The target is a RidA family protein from Pseudomonadota, possibly a single domain of it: MHIERFEVVKRRAEMALHGNTVYIGGQVADDPSGDIQDQTRQILENIDRLLQSVGSDRGQVLSVRILLAHREDYAGLNQVWDQWFPEGRAPTRACSLAELIDPRWRVEMIVVAARPQ

The starting binder is a nanobody, numbered sequentially like the target: QVQLQESGGGLVQAGGSLRLSCAASGTIESYSMEGWYRQAPGKQREWVAGISSSGSTLYADFVKGRFTISRDNAKNTVFLQMNSLKPEDTAVYYCNRYSFSRRRSEFPWGKGTQVTVSS

Predicted complex (target, then binder):
């Protein structure tokens, strides 16, 4: 199967496609000045935009690994998360504490999704 | 500010061809993907084809082999060559751009261009 890579720089690509599978690079809020809810919303909206550009959508997300900077942010993360996915289409999920590279980032998401044939 | 304008639609008999154009005007913003979408009456807008900034092309299954997306960088214009048109291709066709940049707004949708395929 052919691999397509998008926005390739020396260190990384922003997105890769292999067949009907979409791999999205780690997503953090563009403006990390807000609370966990604001940062989570920015990330999920950006994932939506990336998916739409290749004919996918949020109902086709397969898996999300969540790196959370502060344990106390778990409830606020879930407040936004729980309203985001269509009923019955939540992806597989892992959420772990991690020290993120920029201390302003409260959350980072690593996403794998499907796209229609 | 960039504005996208679709053109090239019209009435054509089944089996015929049309070439759609998407011209951008104004200040060019960086983008990662340009795409064509269509919306038939009473249906949701659906993705048809995309072309990346590096020239890679992607197609929805329902148009593979019939439609070809291309870009003329000198004219900042994206084309959709539509061959072997079927009545079910009847729709308003829209183009749009997406940026993987974290700070870019999405472009507003244009008026589109009507494609009507008669049996």
């Amino acid at each position: 199967m052919h691999i397509e890579r998008f926005e390739v720089v020396k260190r990384r690509a922003e997105m890769a496609l292999h067949g009907n599978t979409v791999y999205i690079g780690g997503q953090v809020a563009d403006d990390p000045s807000g609370d966990i809810q604001d940062q989570t919303r920015q990330i999920l909206e950006n994932i939506d935009r990336l998916l739409q550009s290749v004919g996918s959508d949020r109902g086709q997300v397969l898996s999300v690994r969540i790196l959370l900077a502060h344990r106390e942010d778990y409830a606020g993360l879930n407040q936004v998360w729980d309203q985001w996915f269509p009923e019955g289409r939540a992806p597989t999920r892992a959420c772990s504490l991690a020290e993120l590279i920029d201390p302003r980032w409260r959350v980072e998401m690593i996403v794998v999704a499907a796209r229609p044939q | 500010q960039v504005q996208l304008q679709e053109s090239g639609g019209g009435l054509v008999q089944a089996g015929g061809s049309l070439r759609l154009s998407c011209a951008a005007s104004g200040t060019i913003e960086s983008y990662s993907m340009e795409g064509w979408y269509r919306q038939a009456p009473g249906k949701q807008r659906e993705w048809v084809a995309g072309i990346s900034s590096s020239g890679s092309t992607l197609y929805a299954d329902f148009v593979k082999g019939r439609f070809t997306i291309s870009r003329d960088n000198a004219k900042n214009t994206v084309f959709l060559q539509m061959n072997s048109l079927k009545p079910e291709d009847t729709a308003v066709y829209y183009c749009n751009r997406y940026s993987f940049s974290r700070r870019r707004s999405e472009f507003p949708w244009g008026k589109g261009t009507q494609v009507t395929v008669s049996s």

Every structure and every effect on binding described here is predicted by computation, not measured.

Problem: The binder's R102, in the CDR3 loop, hydrogen-bonds to the backbone of target G26. What does R102P do?

Solution: The candidate is expected to be a weaker binder than the start, and its placement is uncertain. Proline cannot donate that bond and may constrain this version of the loop awkwardly.

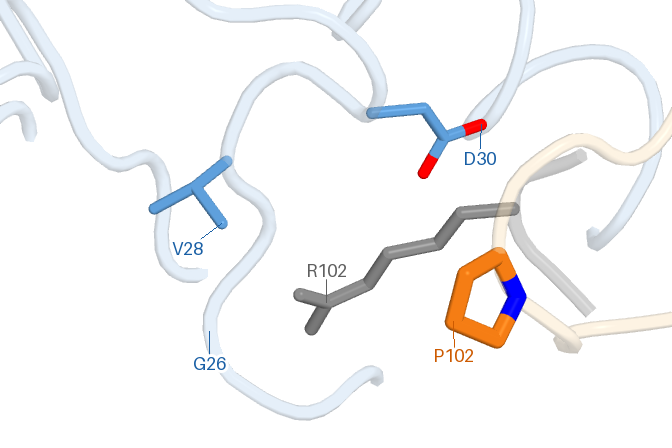
R102P near target G26, V28 and D30, with the old side chain gray, the new one orange and target residues blue. Each close-up shows one of several predicted models, with close polar atoms joined by dashes; some don't hold up in repeat predictions, and the text doesn't count them.

Problem: F100 in CDR3 packs against target F6, E7, E14, M15 and L50. How does F100Y fare?

Solution: A much weaker binder is expected, with no reliable docking. The added hydroxyl may fit poorly in this partly greasy site.

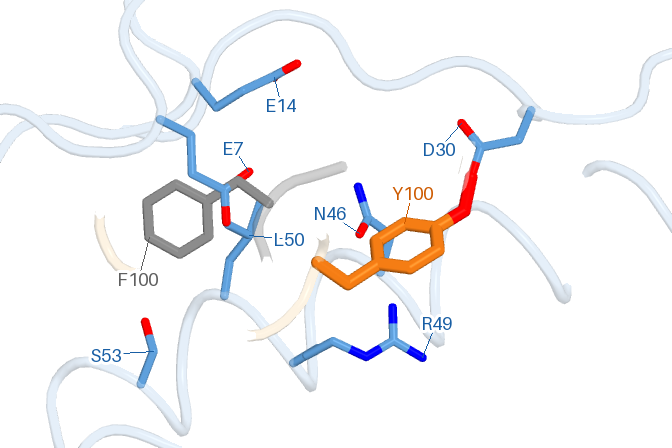
F100Y with target E7, E14 and L50.

Problem: S56 in CDR2 hydrogen-bonds to target E4. What follows from S56T?

Solution: This candidate is expected to be a stronger binder and becomes the running best. Threonine keeps the bond and also packs against E4, probably helped by its extra methyl group.

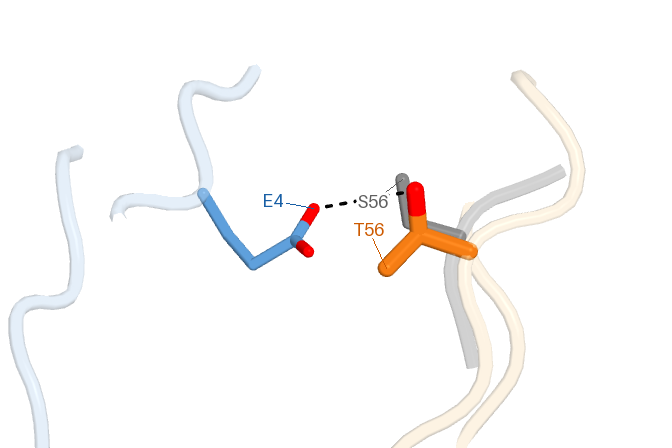
S56T beside target E4.

Problem: R103 in CDR3 only grazes target D30. What happens with R103P?

Solution: It is expected to be a much weaker binder than the running best. P103 makes no lasting contact and the nanobody shifts, bringing its Y98 against target L50 and its R104 against target R49. Proline may redirect the loop as it stands.

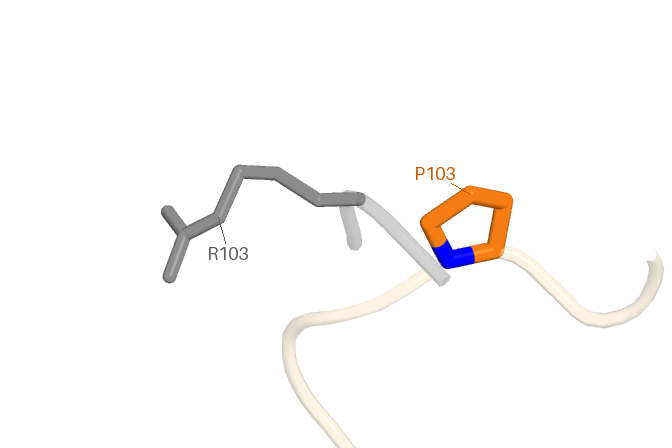
R103P, with the old binder overlaid on the new pose.

Problem: M33 in CDR1 rests on target F6 and S53, and binder T56 bonds to target E4. In CDR3, R102 now brushes target D30 and R49, and E106 brushes R49. What comes of M33I, T56S, R102G and E106S together?

Solution: The expectation is a much weaker binder, without a trustworthy pose. T56S undoes the earlier gain, but no single mutation can be blamed.

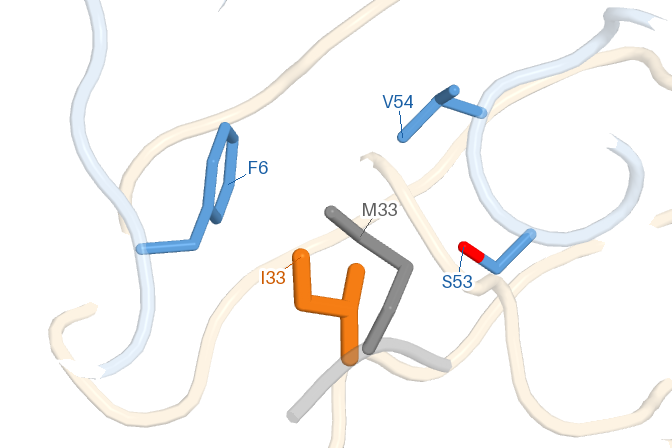
M33I overlaid on the earlier pose, with target F6, S53 and V54.

Problem: What about E106Q alone, at the binder's light contact with target R49?

Solution: The candidate is expected to be a weaker binder. Q106 has no steady partner, perhaps because in this setting the lost charge was what drew the residue toward R49.

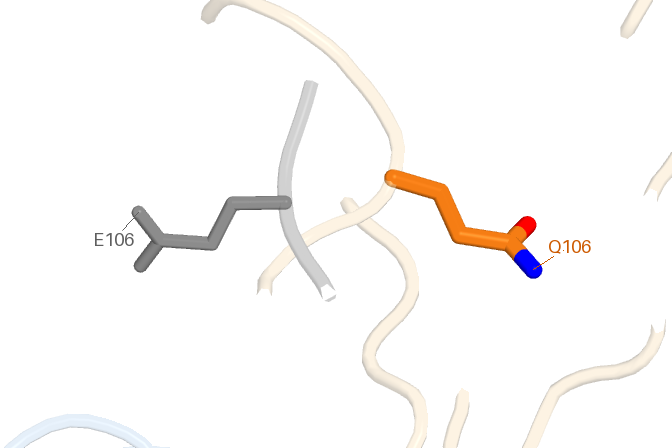
E106Q, with the old binder overlaid on the new pose.

Problem: With T56 in place, the binder's R102 only skims target D30 and R49. How does R102P do here?

Solution: It is expected to be a much weaker binder, again with no dependable placement. Such faint contacts hardly explain this, so loop shape may be responsible.

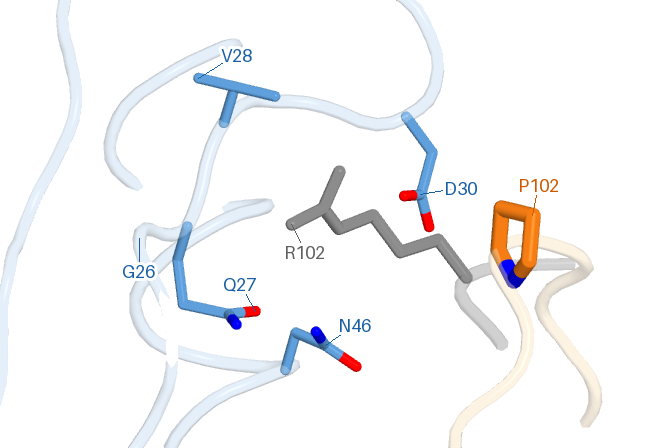
R102P near target G26, Q27, V28, D30 and N46.

Problem: Y31 in CDR1 lightly touches target E7, while binder R102, R103 and E106 graze target D30 or R49. What results from combining Y31R, R102P, R103P and E106Q?

Solution: This candidate is expected to be a much stronger binder, and all four mutations enter the running best. R31 forms salt bridges with target E7 and E14, P102 packs on D30, P103 brushes D30, and Q106 lies against R49. The binder's framework W47 gains a bond to the backbone of target S53, and its T56 reaches target F6. Meanwhile binder S32 loses its contacts with E7, and F100 leaves F6.

Arginine plausibly suits the acidic patch, and the paired prolines may set a loop shape that neither gives alone. No mutation earns sole credit, but three that were unfavorable singly work in this company.

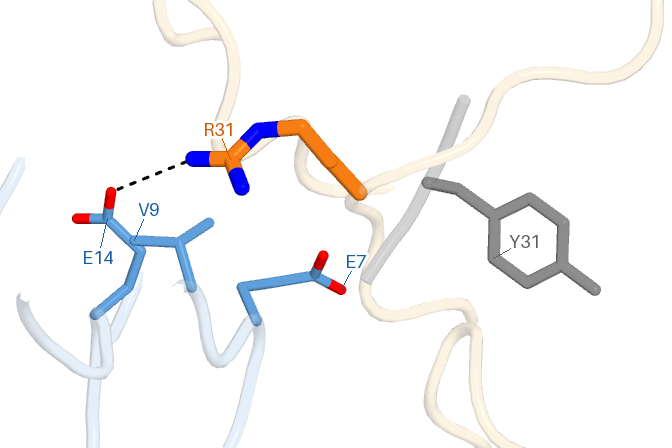
Y31R with target E7, V9 and E14.

Problem: The binder's S53, in CDR2, hydrogen-bonds to target E7. Its Y98 bonds to target N46 and lies along R49, L50 and S53, while its P103 grazes D30. Its R104 bonds to target Q27 and the V28 backbone and forms a salt bridge with D30. What do S53K, Y98L, P103L and R104Y do?

Solution: A much weaker binder is expected, and no convincing pose emerges. Tyrosine cannot supply R104's charge and leucine cannot make Y98's bond, though their effects are not separated.

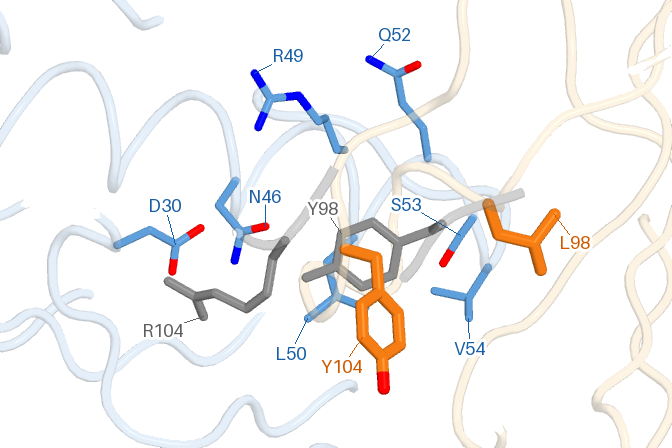
R104Y and Y98L overlaid on the earlier pose, with target D30, N46, R49 and L50.

Problem: F107 in CDR3 has no persistent contact with the target. What is the effect of F107S?

Solution: The candidate is expected to be a stronger binder and takes over as the running best. S107 makes no steady contact either, and binder W47, F100 and R104 each lose some packing, so the contacts do not explain the gain.

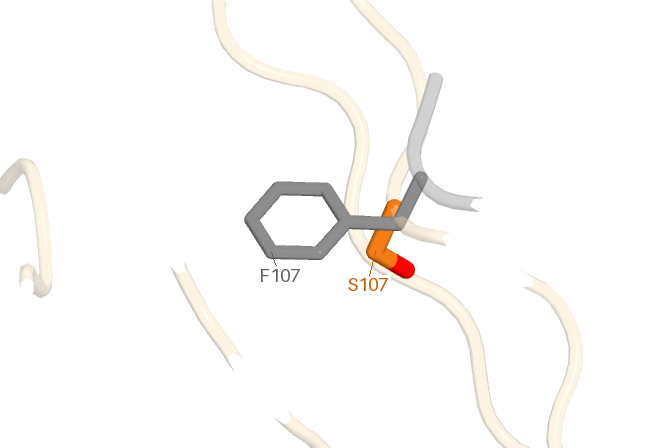
F107S, with no target residue close enough to draw.

Problem: Binder T56 packs on target E4 and F6, and binder F100 on E7, E14 and L50. P103 in CDR3 brushes target D30, and Y59 in CDR2 has no regular partner. How do T56V, Y59E, F100L and P103E fare together?

Solution: They are expected to give a much weaker binder, whose position is unresolved. Losing the aromatic ring or placing an acid near D30 could each contribute.

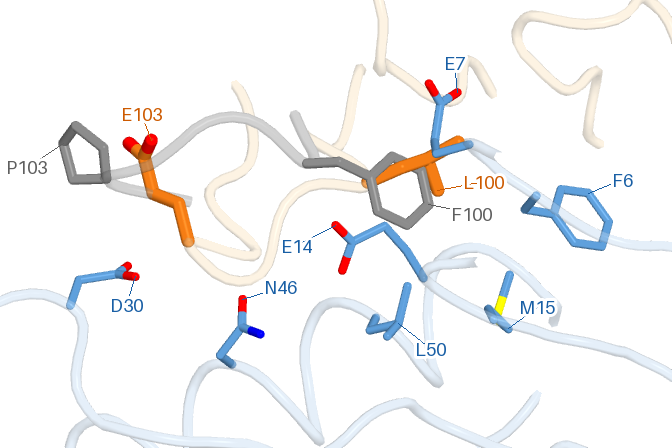
F100L and P103E overlaid on the earlier pose, with target E7, E14, D30 and L50.

Problem: Binder R31, S53 and F100 all engage target E7, and binder Y98 lies on the helix bearing N46, R49 and L50. What happens with R31E, S53D, Y98G and F100M?

Solution: This is expected to be a much weaker binder, with no credible docking. The new acids probably repel E7, and both aromatic rings are gone, so the cause is ambiguous.

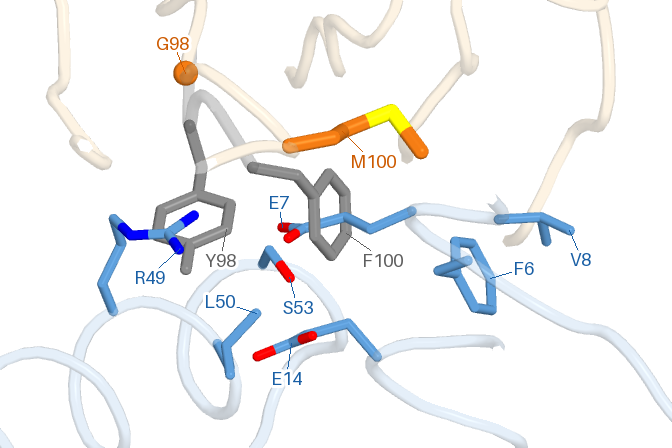
F100M and Y98G with target F6, E7, E14, R49 and L50.

Problem: The binder's Y98 hydrogen-bonds to target N46 and packs against N46, R49 and L50. What does Y98T do by itself?

Solution: A much weaker binder is expected. T98 touches target R49 and S53 but misses N46 and L50, even as binder F100 gains packing on M15 and binder R104 pairs with E14. Threonine seems too short to span the helix face.

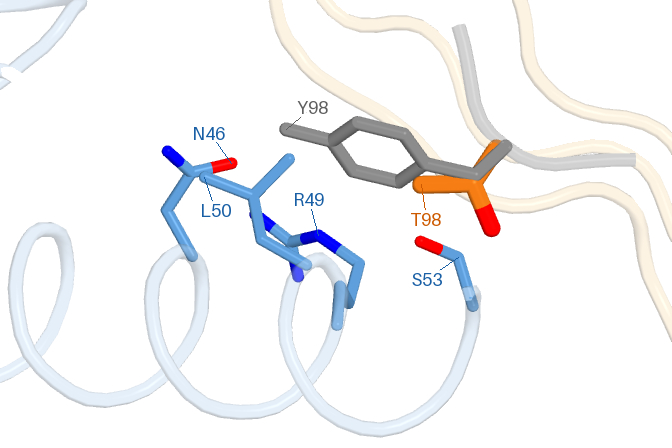
Y98T with target N46, R49, L50 and S53.

Problem: L58 in CDR2 rests on target L17 and V54, binder S53 bonds to target E7, and binder Y98 and F100 share target L50. What follows from S53T, L58T, Y98Q and F100S?

Solution: The candidate is expected to be a much weaker binder and cannot be placed reliably. Putting polar side chains at these hydrophobic contacts probably costs packing, though the individual shares are unknown.

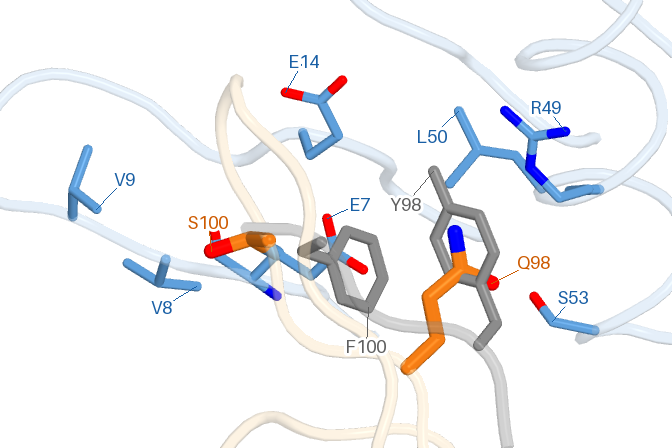
F100S and Y98Q with target E7, E14, R49 and L50.

Problem: The binder's T56 sits against target E4 and F6. How does T56H compare?

Solution: It is expected to be a weaker binder. H56 bonds to and packs on E4, and binder R31 gains a bond to the E7 backbone, but position 56 loses F6. The ring may fit less neatly than threonine.

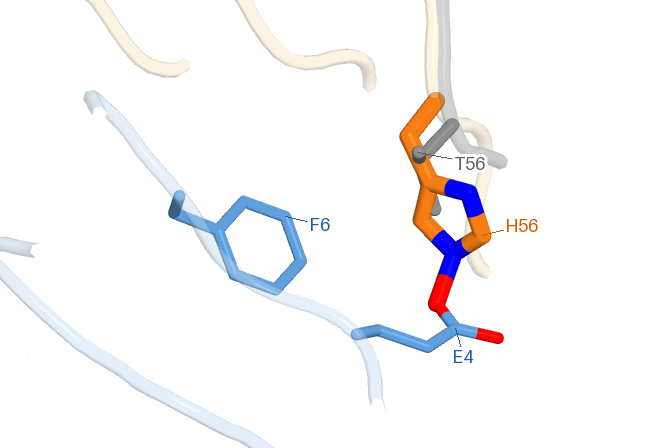
T56H beside target E4 and F6.

Problem: P103 in CDR3 makes only glancing contact with target D30. What does the reversion P103R do?

Solution: The result is expected to be a much weaker binder. R103 also just grazes D30, and although binder R31 and S53 gain bonds to target E7, the backbone of binder R104 loses its bond to D30. In the present loop, proline probably holds its neighbor in position.

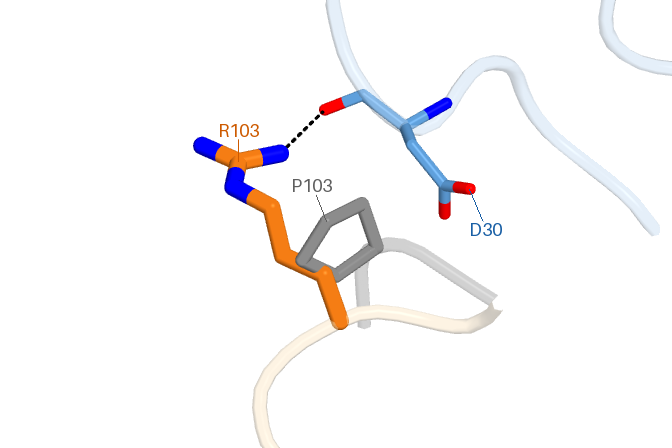
P103R near target D30.

Problem: What about T56Y, at the binder's contact with target E4 and F6?

Solution: A weaker binder is expected. Binder R31 again bonds to the E7 backbone, but Y56 packs only on E4. As with histidine, a bulky ring seems unable to meet F6 as well.

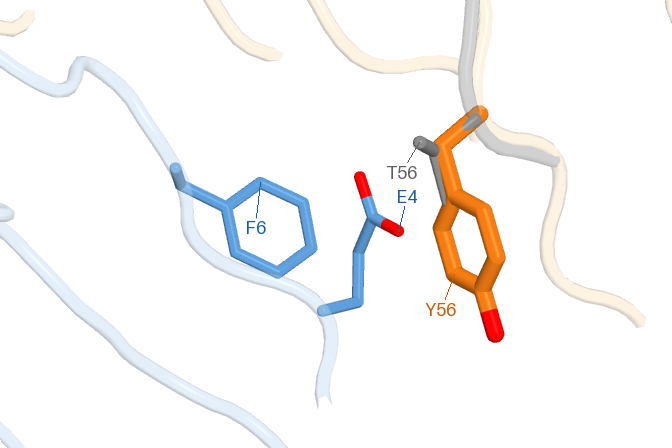
T56Y beside target E4 and F6.

Problem: The backbone of S32 in CDR1 now hydrogen-bonds to target E7. What comes of S32E?

Solution: This candidate is expected to be a much weaker binder. E32 loses the bond and scarcely meets E7, though binder R31 gains a bond to that residue's backbone. Repulsion between the glutamates is a likely cause.

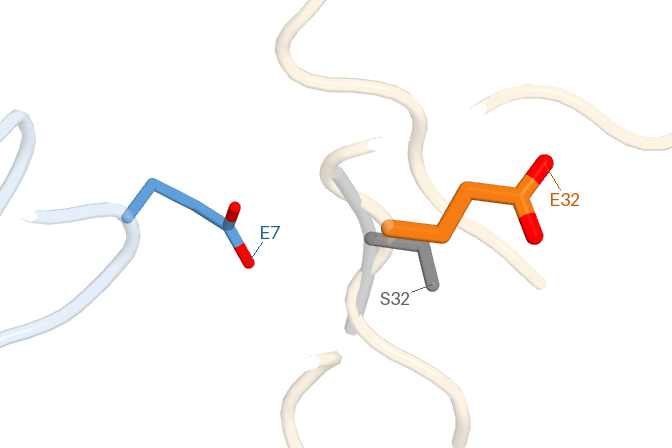
S32E beside target E7.

The best design overall carries Y31R, S56T, R102P, R103P, E106Q and F107S. It has a confidently modelled interface and is expected to be a much stronger binder than the start: QVQLQESGGGLVQAGGSLRLSCAASGTIESRSMEGWYRQAPGKQREWVAGISSSGTTLYADFVKGRFTISRDNAKNTVFLQMNSLKPEDTAVYYCNRYSFSPPRSQSPWGKGTQVTVSS

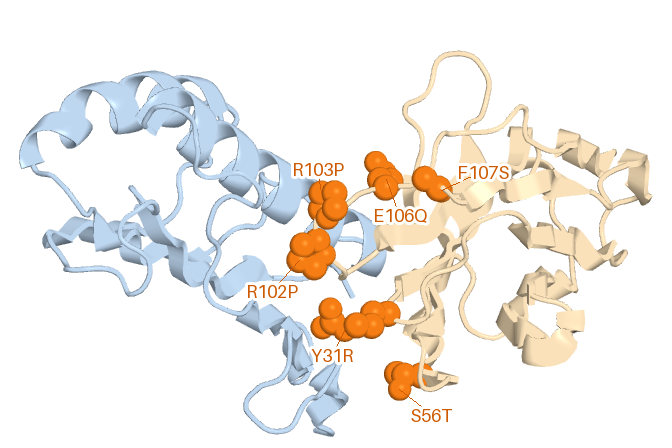
The final complex, with the target pale blue, the binder pale orange and the mutated side chains as orange spheres.

Against this target, the predictions favor positive charge facing the acidic residues: binder R31 at E7 and E14, and binder R104 at D30. Small serines at binder positions 32 and 53 add hydrogen bonds to E7. The binder's aromatic residues matter too, with tyrosine at 98 spanning target N46, R49 and L50, and phenylalanine at 100 packing beside it. Compact threonine at 56 fits against target E4 and F6, while binder M33, W47 and L58 cover the patch around target F6, L17, S53 and V54.

In CDR3, the predictions favor prolines at 102 and 103 in the company of R31 and Q106, along with serine at 107. They disfavor a new acid beside target E7 and, on the binder, bulky rings at 56, a short side chain at 98, tyrosine at 100, and either proline without its partner.